# Substitutions in a minibinder against an ArnR1-like winged helix-turn-helix protein

A phenylalanine on one of the target's helices, surrounded by leucines and other aromatic rings, marked the site this binder occupied. The target was an ArnR1-like winged helix-turn-helix domain-containing protein from Candidatus Marsarchaeota group 2, and the binder was a helical miniprotein of 63 residues. All structures and changes in binding described here were predicted, and none was measured.

Target sequence: MTENKGSLKWRKRFFSYTELRRKRRTGAVLLRDILVAAERGAKKTHIMFGSNMNPLVLKRYLEFGMQHGLLTQRANYYFTTEKGKEFLKCFNKLEELMSTISDVEQQLTKLLE

Starting binder: SNVDLKALSDVELILWFAKNFGMEFGPGKRILLRERARKDGPRAEALAREVEEEQDAAEAAEQ

Computed backbone of the complex, before any changes:
Amino acid sequence: MTENKGSLKWRKRFFSYTELRRKRRTGAVLLRDILVAAERGAKKTHIMFGSNMNPLVLKRYLEFGMQHGLLTQRANYYFTTEKGKEFLKCFNKLEELMSTISDVEQQLTKLLE
Amino acid sequence: SNVDLKALSDVELILWFAKNFGMEFGPGKRILLRERARKDGPRAEALAREVEEEQDAAEAAEQ
Repeated sequence: MTENKGSLKWRKRFFSYTELRRKRRTGAVLLRDILVAAERGAKKTHIMFGSNMNPLVLKRYLEFGMQHGLLTQRANYYFTTEKGKEFLKCFNKLEELMSTISDVEQQLTKLLE
Repeated sequence: SNVDLKALSDVELILWFAKNFGMEFGPGKRILLRERARKDGPRAEALAREVEEEQDAAEAAEQ
């Protein structure tokens, strides 16, 4: 991954600019979207357009998903594996943990005002 | 290459995602995660060190 503006790194913005955070997905969210789209099988083009995803980014995360056993490919279709479904459950837990950490940070900040 | 995500503790899960997807943490989250990793155990501490080293290296390269 390069350090340019197209980086797949998490966005660190948590200012009141909610629209910026909602418009830019992180790499983990992109992978989650792929795995959801492929749960019942999906063609690459269906995933790309259904998830509004850049083709180069999609290629990278399809390769990552297959390399780690989260996805399989049969003919022109991608399928989320059992491990991929477990990844989705863990991702939901991750989102909850990050929300909790953010809440604690906010509480601490208010106490030190 | 194949990690059992269900076997990871809460802090290990966060750090695994940070390492594999390049998540960057602001100073507050770095402090909280470092302390949680220290309390969790050696595996979590090692992951936290790896993540911080990668972030430090990336920041230095941007300078």

Every substitution was in the binder. Each mutant was made from, and compared with, the best design so far, initially the starting sequence.

Mutant 1 combined F21Y and F25M. Phe21, on helix 1, had nestled among the target's Ala28, Leu31, Phe64 and Phe87, while loop residue Phe25 grazed target Met98. Predicted binding was reduced, and the binder could not be placed reliably. A hydroxyl may have been unwelcome in that nonpolar pocket, though either substitution could have been responsible.

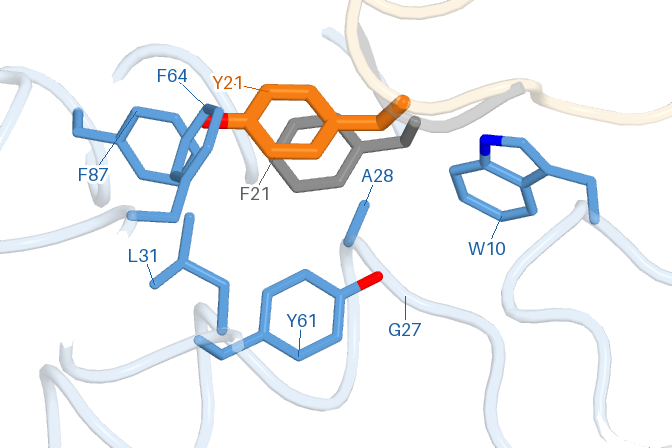
F21Y laid onto the earlier pose near target Leu31, Phe64 and Phe87, with the old side chain gray, the new one orange and target residues blue. Only one of the repeated predictions is pictured each time, with dashes for its possible hydrogen bonds; the discussion ignores those that don't recur across predictions.

Mutant 2 carried D10Q and G22I. Asp10 had formed a salt bridge with target Lys93 and touched Leu97, whereas Gly22 had no steady partner. Computed binding went down sharply, leaving no dependable complex. Glutamine lacked the charge for that bridge, and isoleucine may have strained a loop built around glycine.

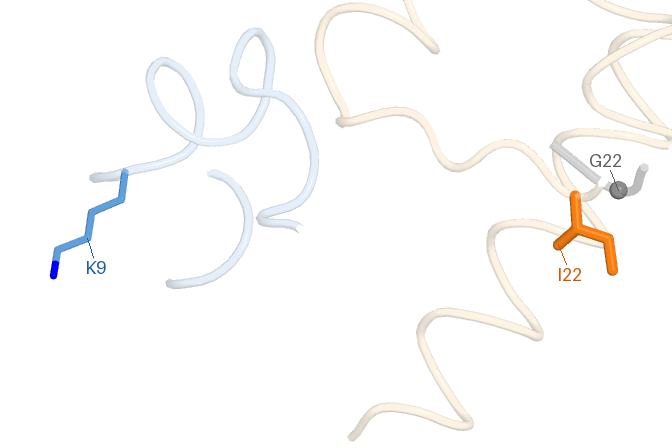
G22I, shown with target Lys9.

Mutant 3 paired M23F with L32K. Met23 had made no lasting contact, and Leu32, on helix 2, only brushed target Ile101 and Glu105. Predicted binding was greatly reduced, and the pose became uncertain. Such light original contacts did not explain so large a loss.

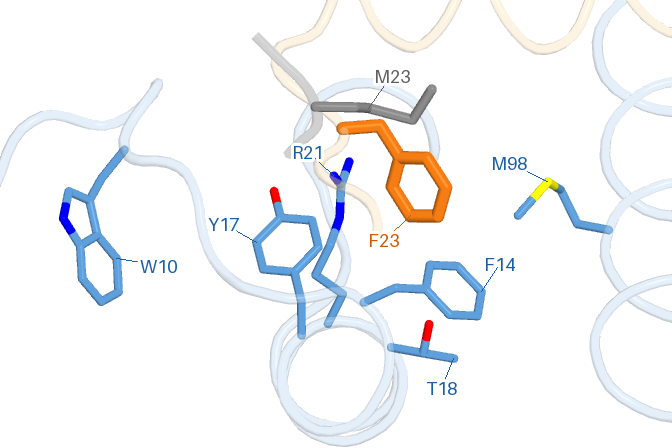
M23F with target Trp10, Phe14, Tyr17 and Met98.

Mutant 4 introduced L5E and L13E. Leu5 had rested against target Phe87 and Cys90, and Leu13 against target Lys93 and Leu94. Computed binding fell steeply, with no trustworthy arrangement of the chains. Burying carboxylates on this largely nonpolar surface was probably costly, even with a lysine nearby.

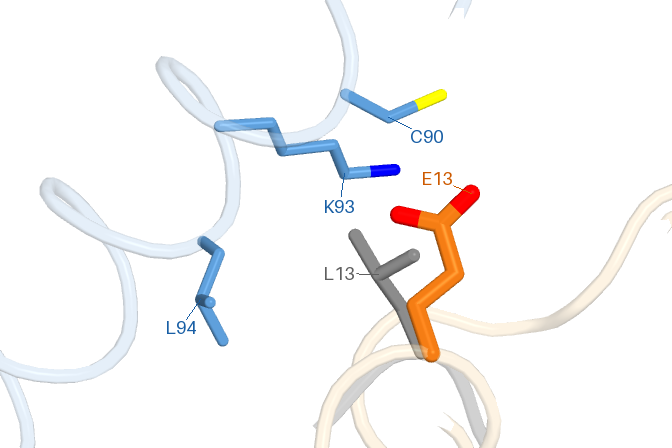
L13E laid onto the earlier pose beside target Cys90, Lys93 and Leu94.

Mutant 5 comprised L5S, L13M and E24Q, replacing the same leucines along with a glutamate that had touched target Lys12. Predicted binding was much reduced, and no reliable contacts emerged. Serine may have been too small and polar to replace Leu5, but its effect was not isolated.

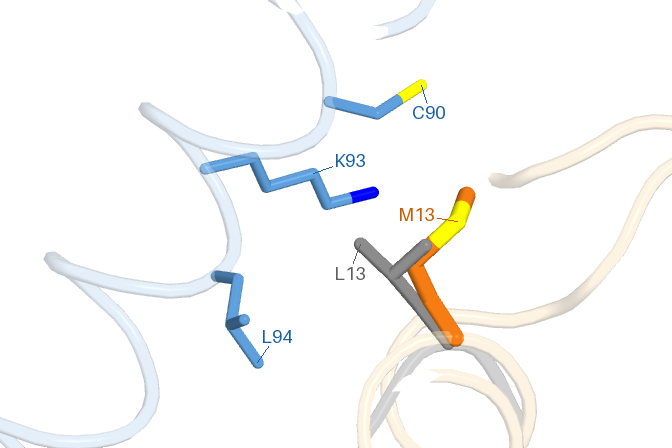
L13M superimposed on the earlier pose, with target Cys90, Lys93 and Leu94.

Mutant 6 brought together F21H, F25I and L32K. Phe21 had occupied the pocket by target Phe64, while Phe25 and Leu32 had skimmed the helix bearing target Met98 and Ile101. Computed binding dropped a long way, and the binder's position was unresolved. Histidine kept a ring, but perhaps too polar a ring for these neighbours.

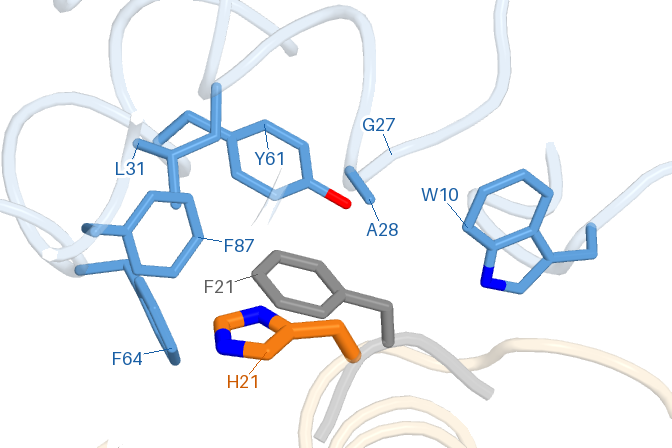
F21H laid onto the earlier pose among target Ala28, Leu31, Phe64 and Phe87.

Mutant 7 contained K6M and F17L. Lys6 had just reached target Glu86 and Cys90, whereas Phe17 lay against target Phe87, Phe91 and Leu94. The result was a large reduction in predicted binding, without a convincing pose. Lost aromatic packing seemed the likelier cause, since leucine offered a smaller surface and no flat face.

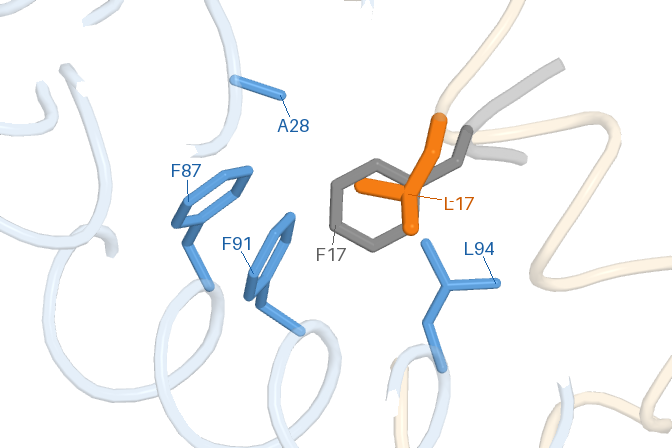
F17L with target Ala28, Phe87, Phe91 and Leu94.

Mutant 8, with F21I and F25I, replaced the rings beside target Phe64 and Met98, respectively. Computed binding went down, and the complex was poorly defined. Both positions had stayed hydrophobic, which suggested that size or shape mattered for at least one.

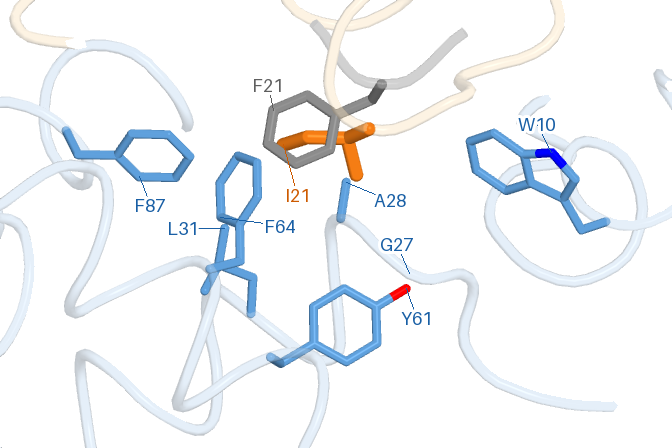
F21I among target Ala28, Leu31, Phe64 and Phe87.

Mutant 9 joined F17L to E24K and E62Y. Phe17 had met the target's Phe87 and Phe91, Glu24 had touched its Lys12, and Glu62, on helix 3, had no regular partner. Predicted binding was strongly reduced, with no secure placement. The substitution shared with mutant 7 cast suspicion on the missing ring.

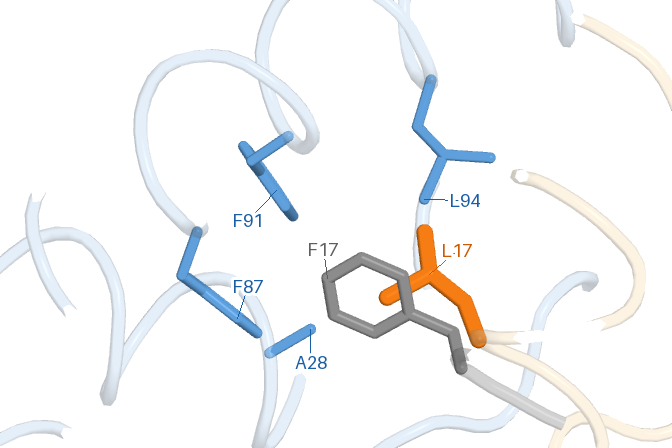
F17L beside target Phe87, Phe91 and Leu94.

Mutant 10 carried F17M and M23V. Of the original residues, only Phe17 had held steady contacts, around target Phe91. Computed binding went far down, and no clear pose remained. Flexible methionine was plausibly a poor substitute for a rigid ring, although the valine may have contributed.

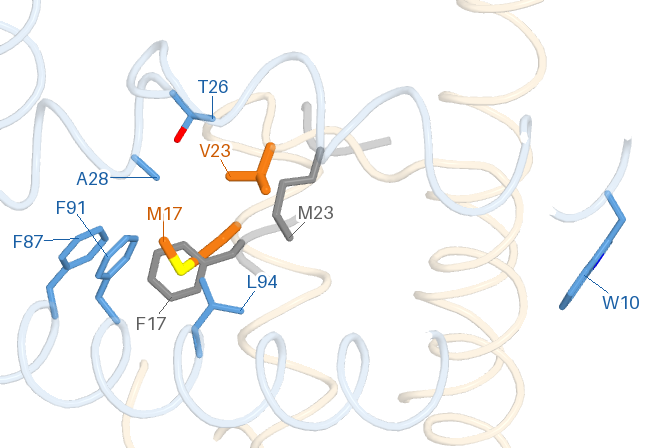
F17M and M23V with target Trp10, Phe87, Phe91 and Leu94.

Mutant 11 combined F17L and M23F, taking the ring away from target Phe91 and adding one at a loop position with no stable contact. Predicted binding was again greatly reduced, and the pose was doubtful. The added phenylalanine apparently could not compensate for the one removed.

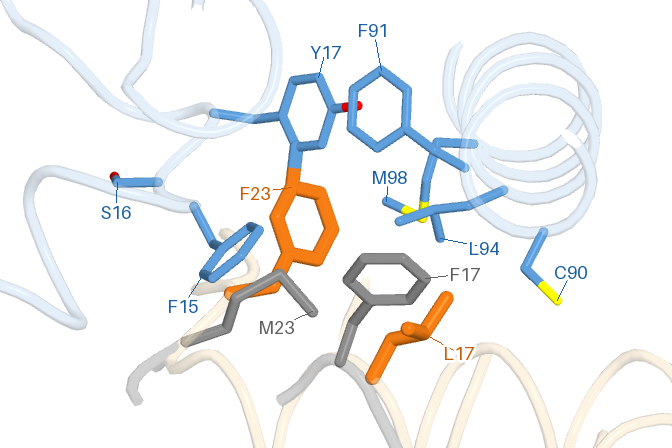
M23F and F17L with target Phe15, Tyr17, Phe91 and Leu94.

Mutant 12 paired F21Q with M23V. Phe21 had leaned on target Leu31, Phe64 and Phe87, while Met23 lacked a consistent partner. A large fall in computed binding followed, with no credible interface. The pocket probably offered little to satisfy a polar amide.

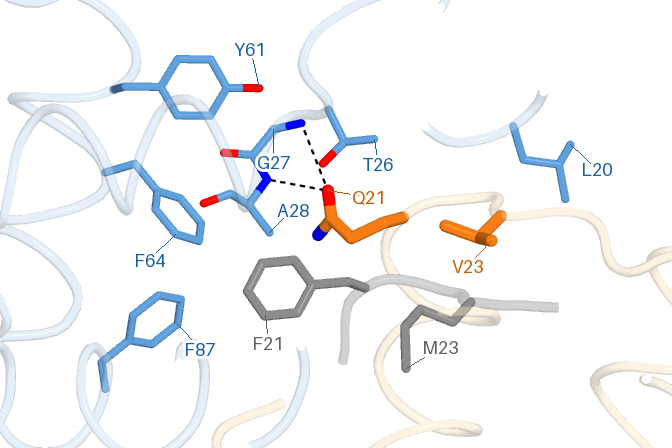
F21Q and M23V near target Ala28, Tyr61, Phe64 and Phe87.

Mutant 13 placed E24R and G26S in the loop between helices 1 and 2. Glu24 had touched target Lys12, and Gly26 had no steady contact. Predicted binding was improved, and this became the best design so far. Arg24 found no lasting partner, but Ser26 hydrogen-bonded to target Glu105. Binder Lys29 lost its backbone hydrogen bond to that glutamate and gained contact with target Ser102, while binder Leu32 settled against target Val104 and Glu105. The serine may have helped seat helix 2, though the charge reversal could also have mattered.

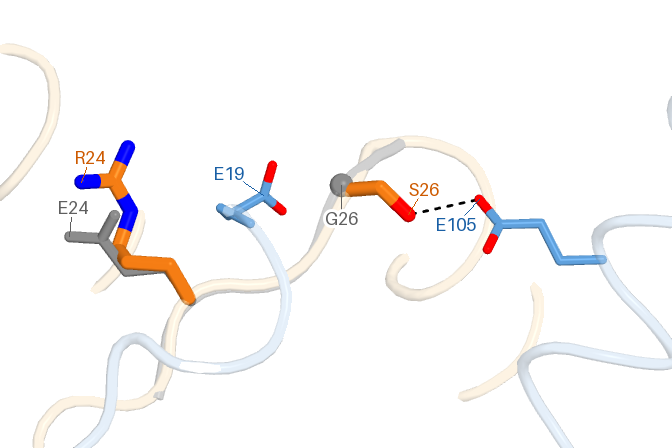
E24R and G26S with target Glu19 and Glu105, the old binder laid onto the new pose.

Mutant 14 added F21K and E54W to that design. Phe21 had by then been lying against target Phe15, Leu31, Phe64 and Phe87, and Glu54, on helix 3, had no fixed partner. Computed binding went down heavily, and the pose was unreliable. Putting a charge into the hydrophobic pocket was the likely penalty.

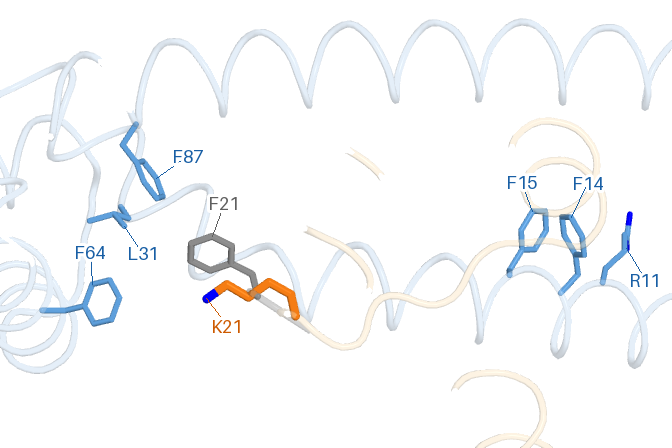
F21K with target Phe15, Leu31, Phe64 and Phe87.

Mutant 15 comprised L5V, F21N and G28I. Leu5 had contacted target Cys90, Phe21 had filled the same pocket, and Gly28 had grazed target Glu105. Predicted binding was severely reduced, leaving no interpretable contacts. A short, polar asparagine probably suited the pocket poorly, though the other substitutions could not be excluded.

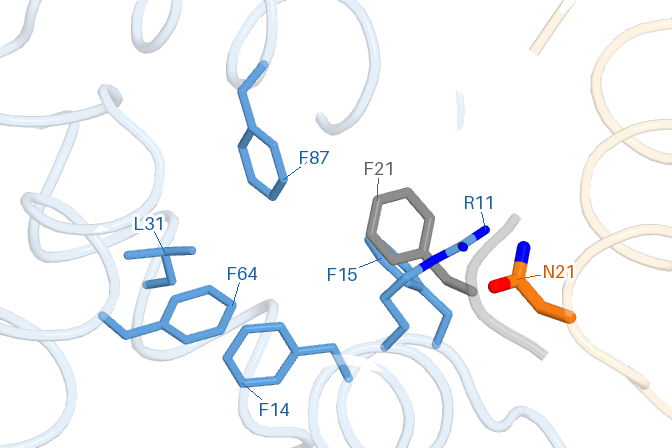
F21N among target Phe15, Leu31, Phe64 and Phe87.

Mutant 16 introduced G28K, L32I and L47W. Gly28 had brushed target Glu105, Leu32 had lain along target Val104, Glu105 and Leu108, and Leu47 had no steady contact. Computed binding went up, and all three substitutions were carried forward. Binder Lys28 and Lys29 now pressed against target Glu105, Ile32 additionally reached target Ile101, and Trp47 remained unengaged. Helix 2 may have fitted more closely, with extra positive charge beside the glutamate, but no single substitution could be credited.

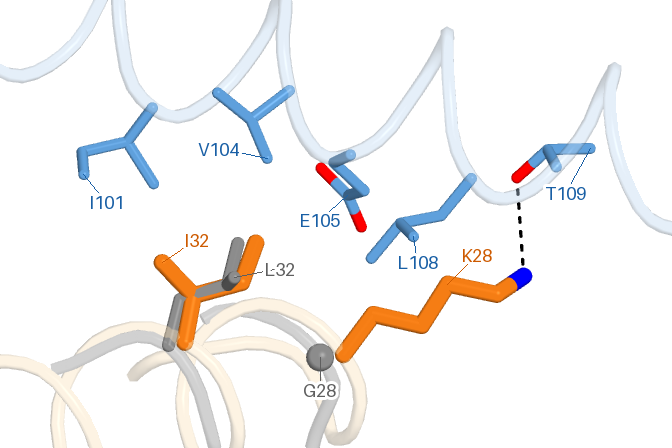
L32I and G28K with target Ile101, Val104, Glu105, Leu108 and Thr109.

Mutant 17 contained M23I and E54A. In the best design so far, Met23 had come to touch target Tyr17, Leu94 and Met98, while Glu54 still lacked a partner. Predicted binding was improved, and both substitutions were kept. Neither new side chain touched the target consistently, so the contacts did not account for the gain.

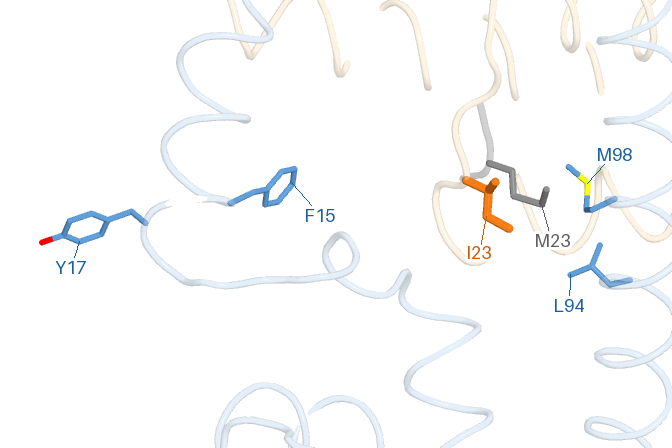
M23I with target Phe15, Tyr17, Leu94 and Met98.

Mutant 18 combined K6V, F17M and F21N. Lys6 had skimmed target Glu86 and Cys90, and the two phenylalanines had together covered the target patch around Ala28, Phe64, Phe87 and Phe91. Computed binding dropped sharply, with no well-defined complex. Removing both rings presumably dismantled the hydrophobic centre of the interface.

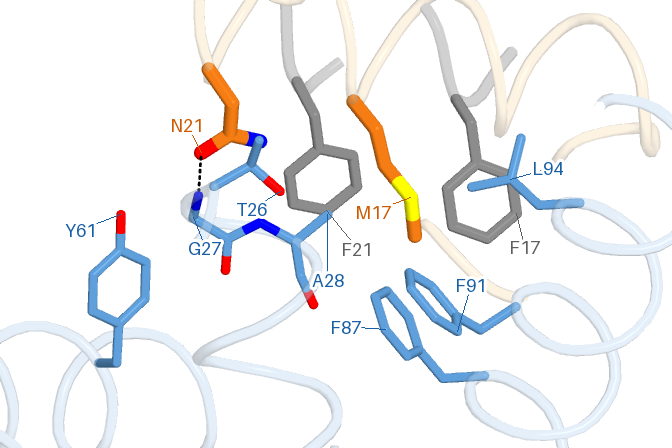
F17M and F21N with target Ala28, Phe87, Phe91 and Leu94.

Mutant 19 carried L5I and L13Y. Leu5 had touched target Cys90, and Leu13 target Lys93. Predicted binding was greatly reduced. Tyr13 hydrogen-bonded to the backbone of target Cys90 and lay against that residue, Lys93, Leu94 and Leu97, and binder Lys28 exchanged packing for a hydrogen bond with target Thr109. However, Ile5 held no steady contact, binder Phe17 lost target Phe91, and binder Phe21 lost target Gly27. The bulky tyrosine may have made its contacts at the cost of shifting helix 1.

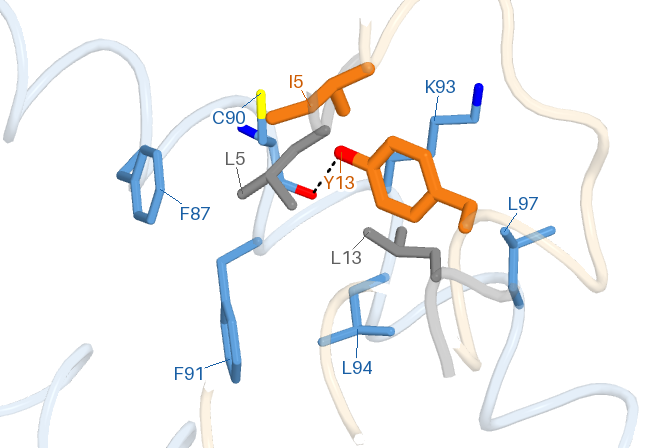
L13Y and L5I with target Phe87, Cys90, Phe91, Lys93, Leu94 and Leu97.

The best design overall was mutant 17, whose predicted binding was greatly improved over the start and whose interface was modelled with confidence. It carried M23I, E24R, G26S, G28K, L32I, L47W and E54A.

Final binder: SNVDLKALSDVELILWFAKNFGIRFSPKKRIILRERARKDGPRAEAWAREVEEAQDAAEAAEQ

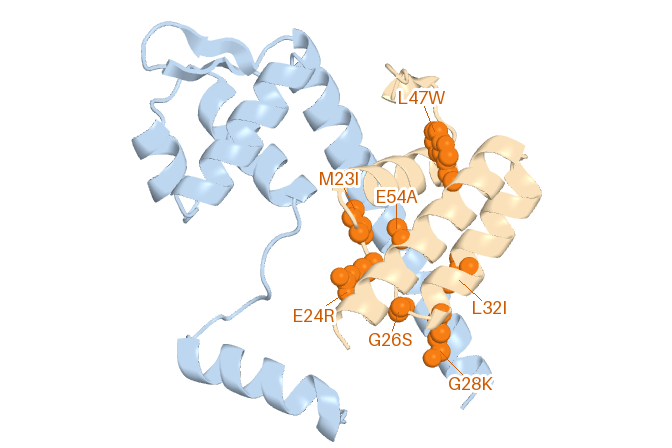
The whole final complex, with the target pale blue, the binder pale orange and side chains that differed from the start as orange spheres.

The predictions favored phenylalanines at binder positions 17 and 21, facing the target's hydrophobic patch of Ala28, Leu31, Phe64, Phe87, Phe91 and Leu94. Every mutant replacing either lost predicted binding, although each also carried other substitutions. Around these rings, the binder's nonpolar Leu5, Leu13, Ile14, Trp16 and Phe25 covered the target helix from Phe87 to Met98, and its acidic Asp10 paired with target Lys93.

Farther along, the predictions favored surrounding target Glu105 with a small hydrogen-bond donor at binder position 26 and lysines at 28 and 29, the latter forming a salt bridge. Isoleucine at 32 suited target Ile101 and Val104, with binder Arg36 also resting on Ile101. The retained residues at 23, 24, 47 and 54 had no steady role at the interface. The predictions argued against polar or aliphatic replacements for the two central rings and, more tentatively, against losing the charge at 10, putting polar groups at 5, adding charge or bulk at 13, or placing lysine at 32.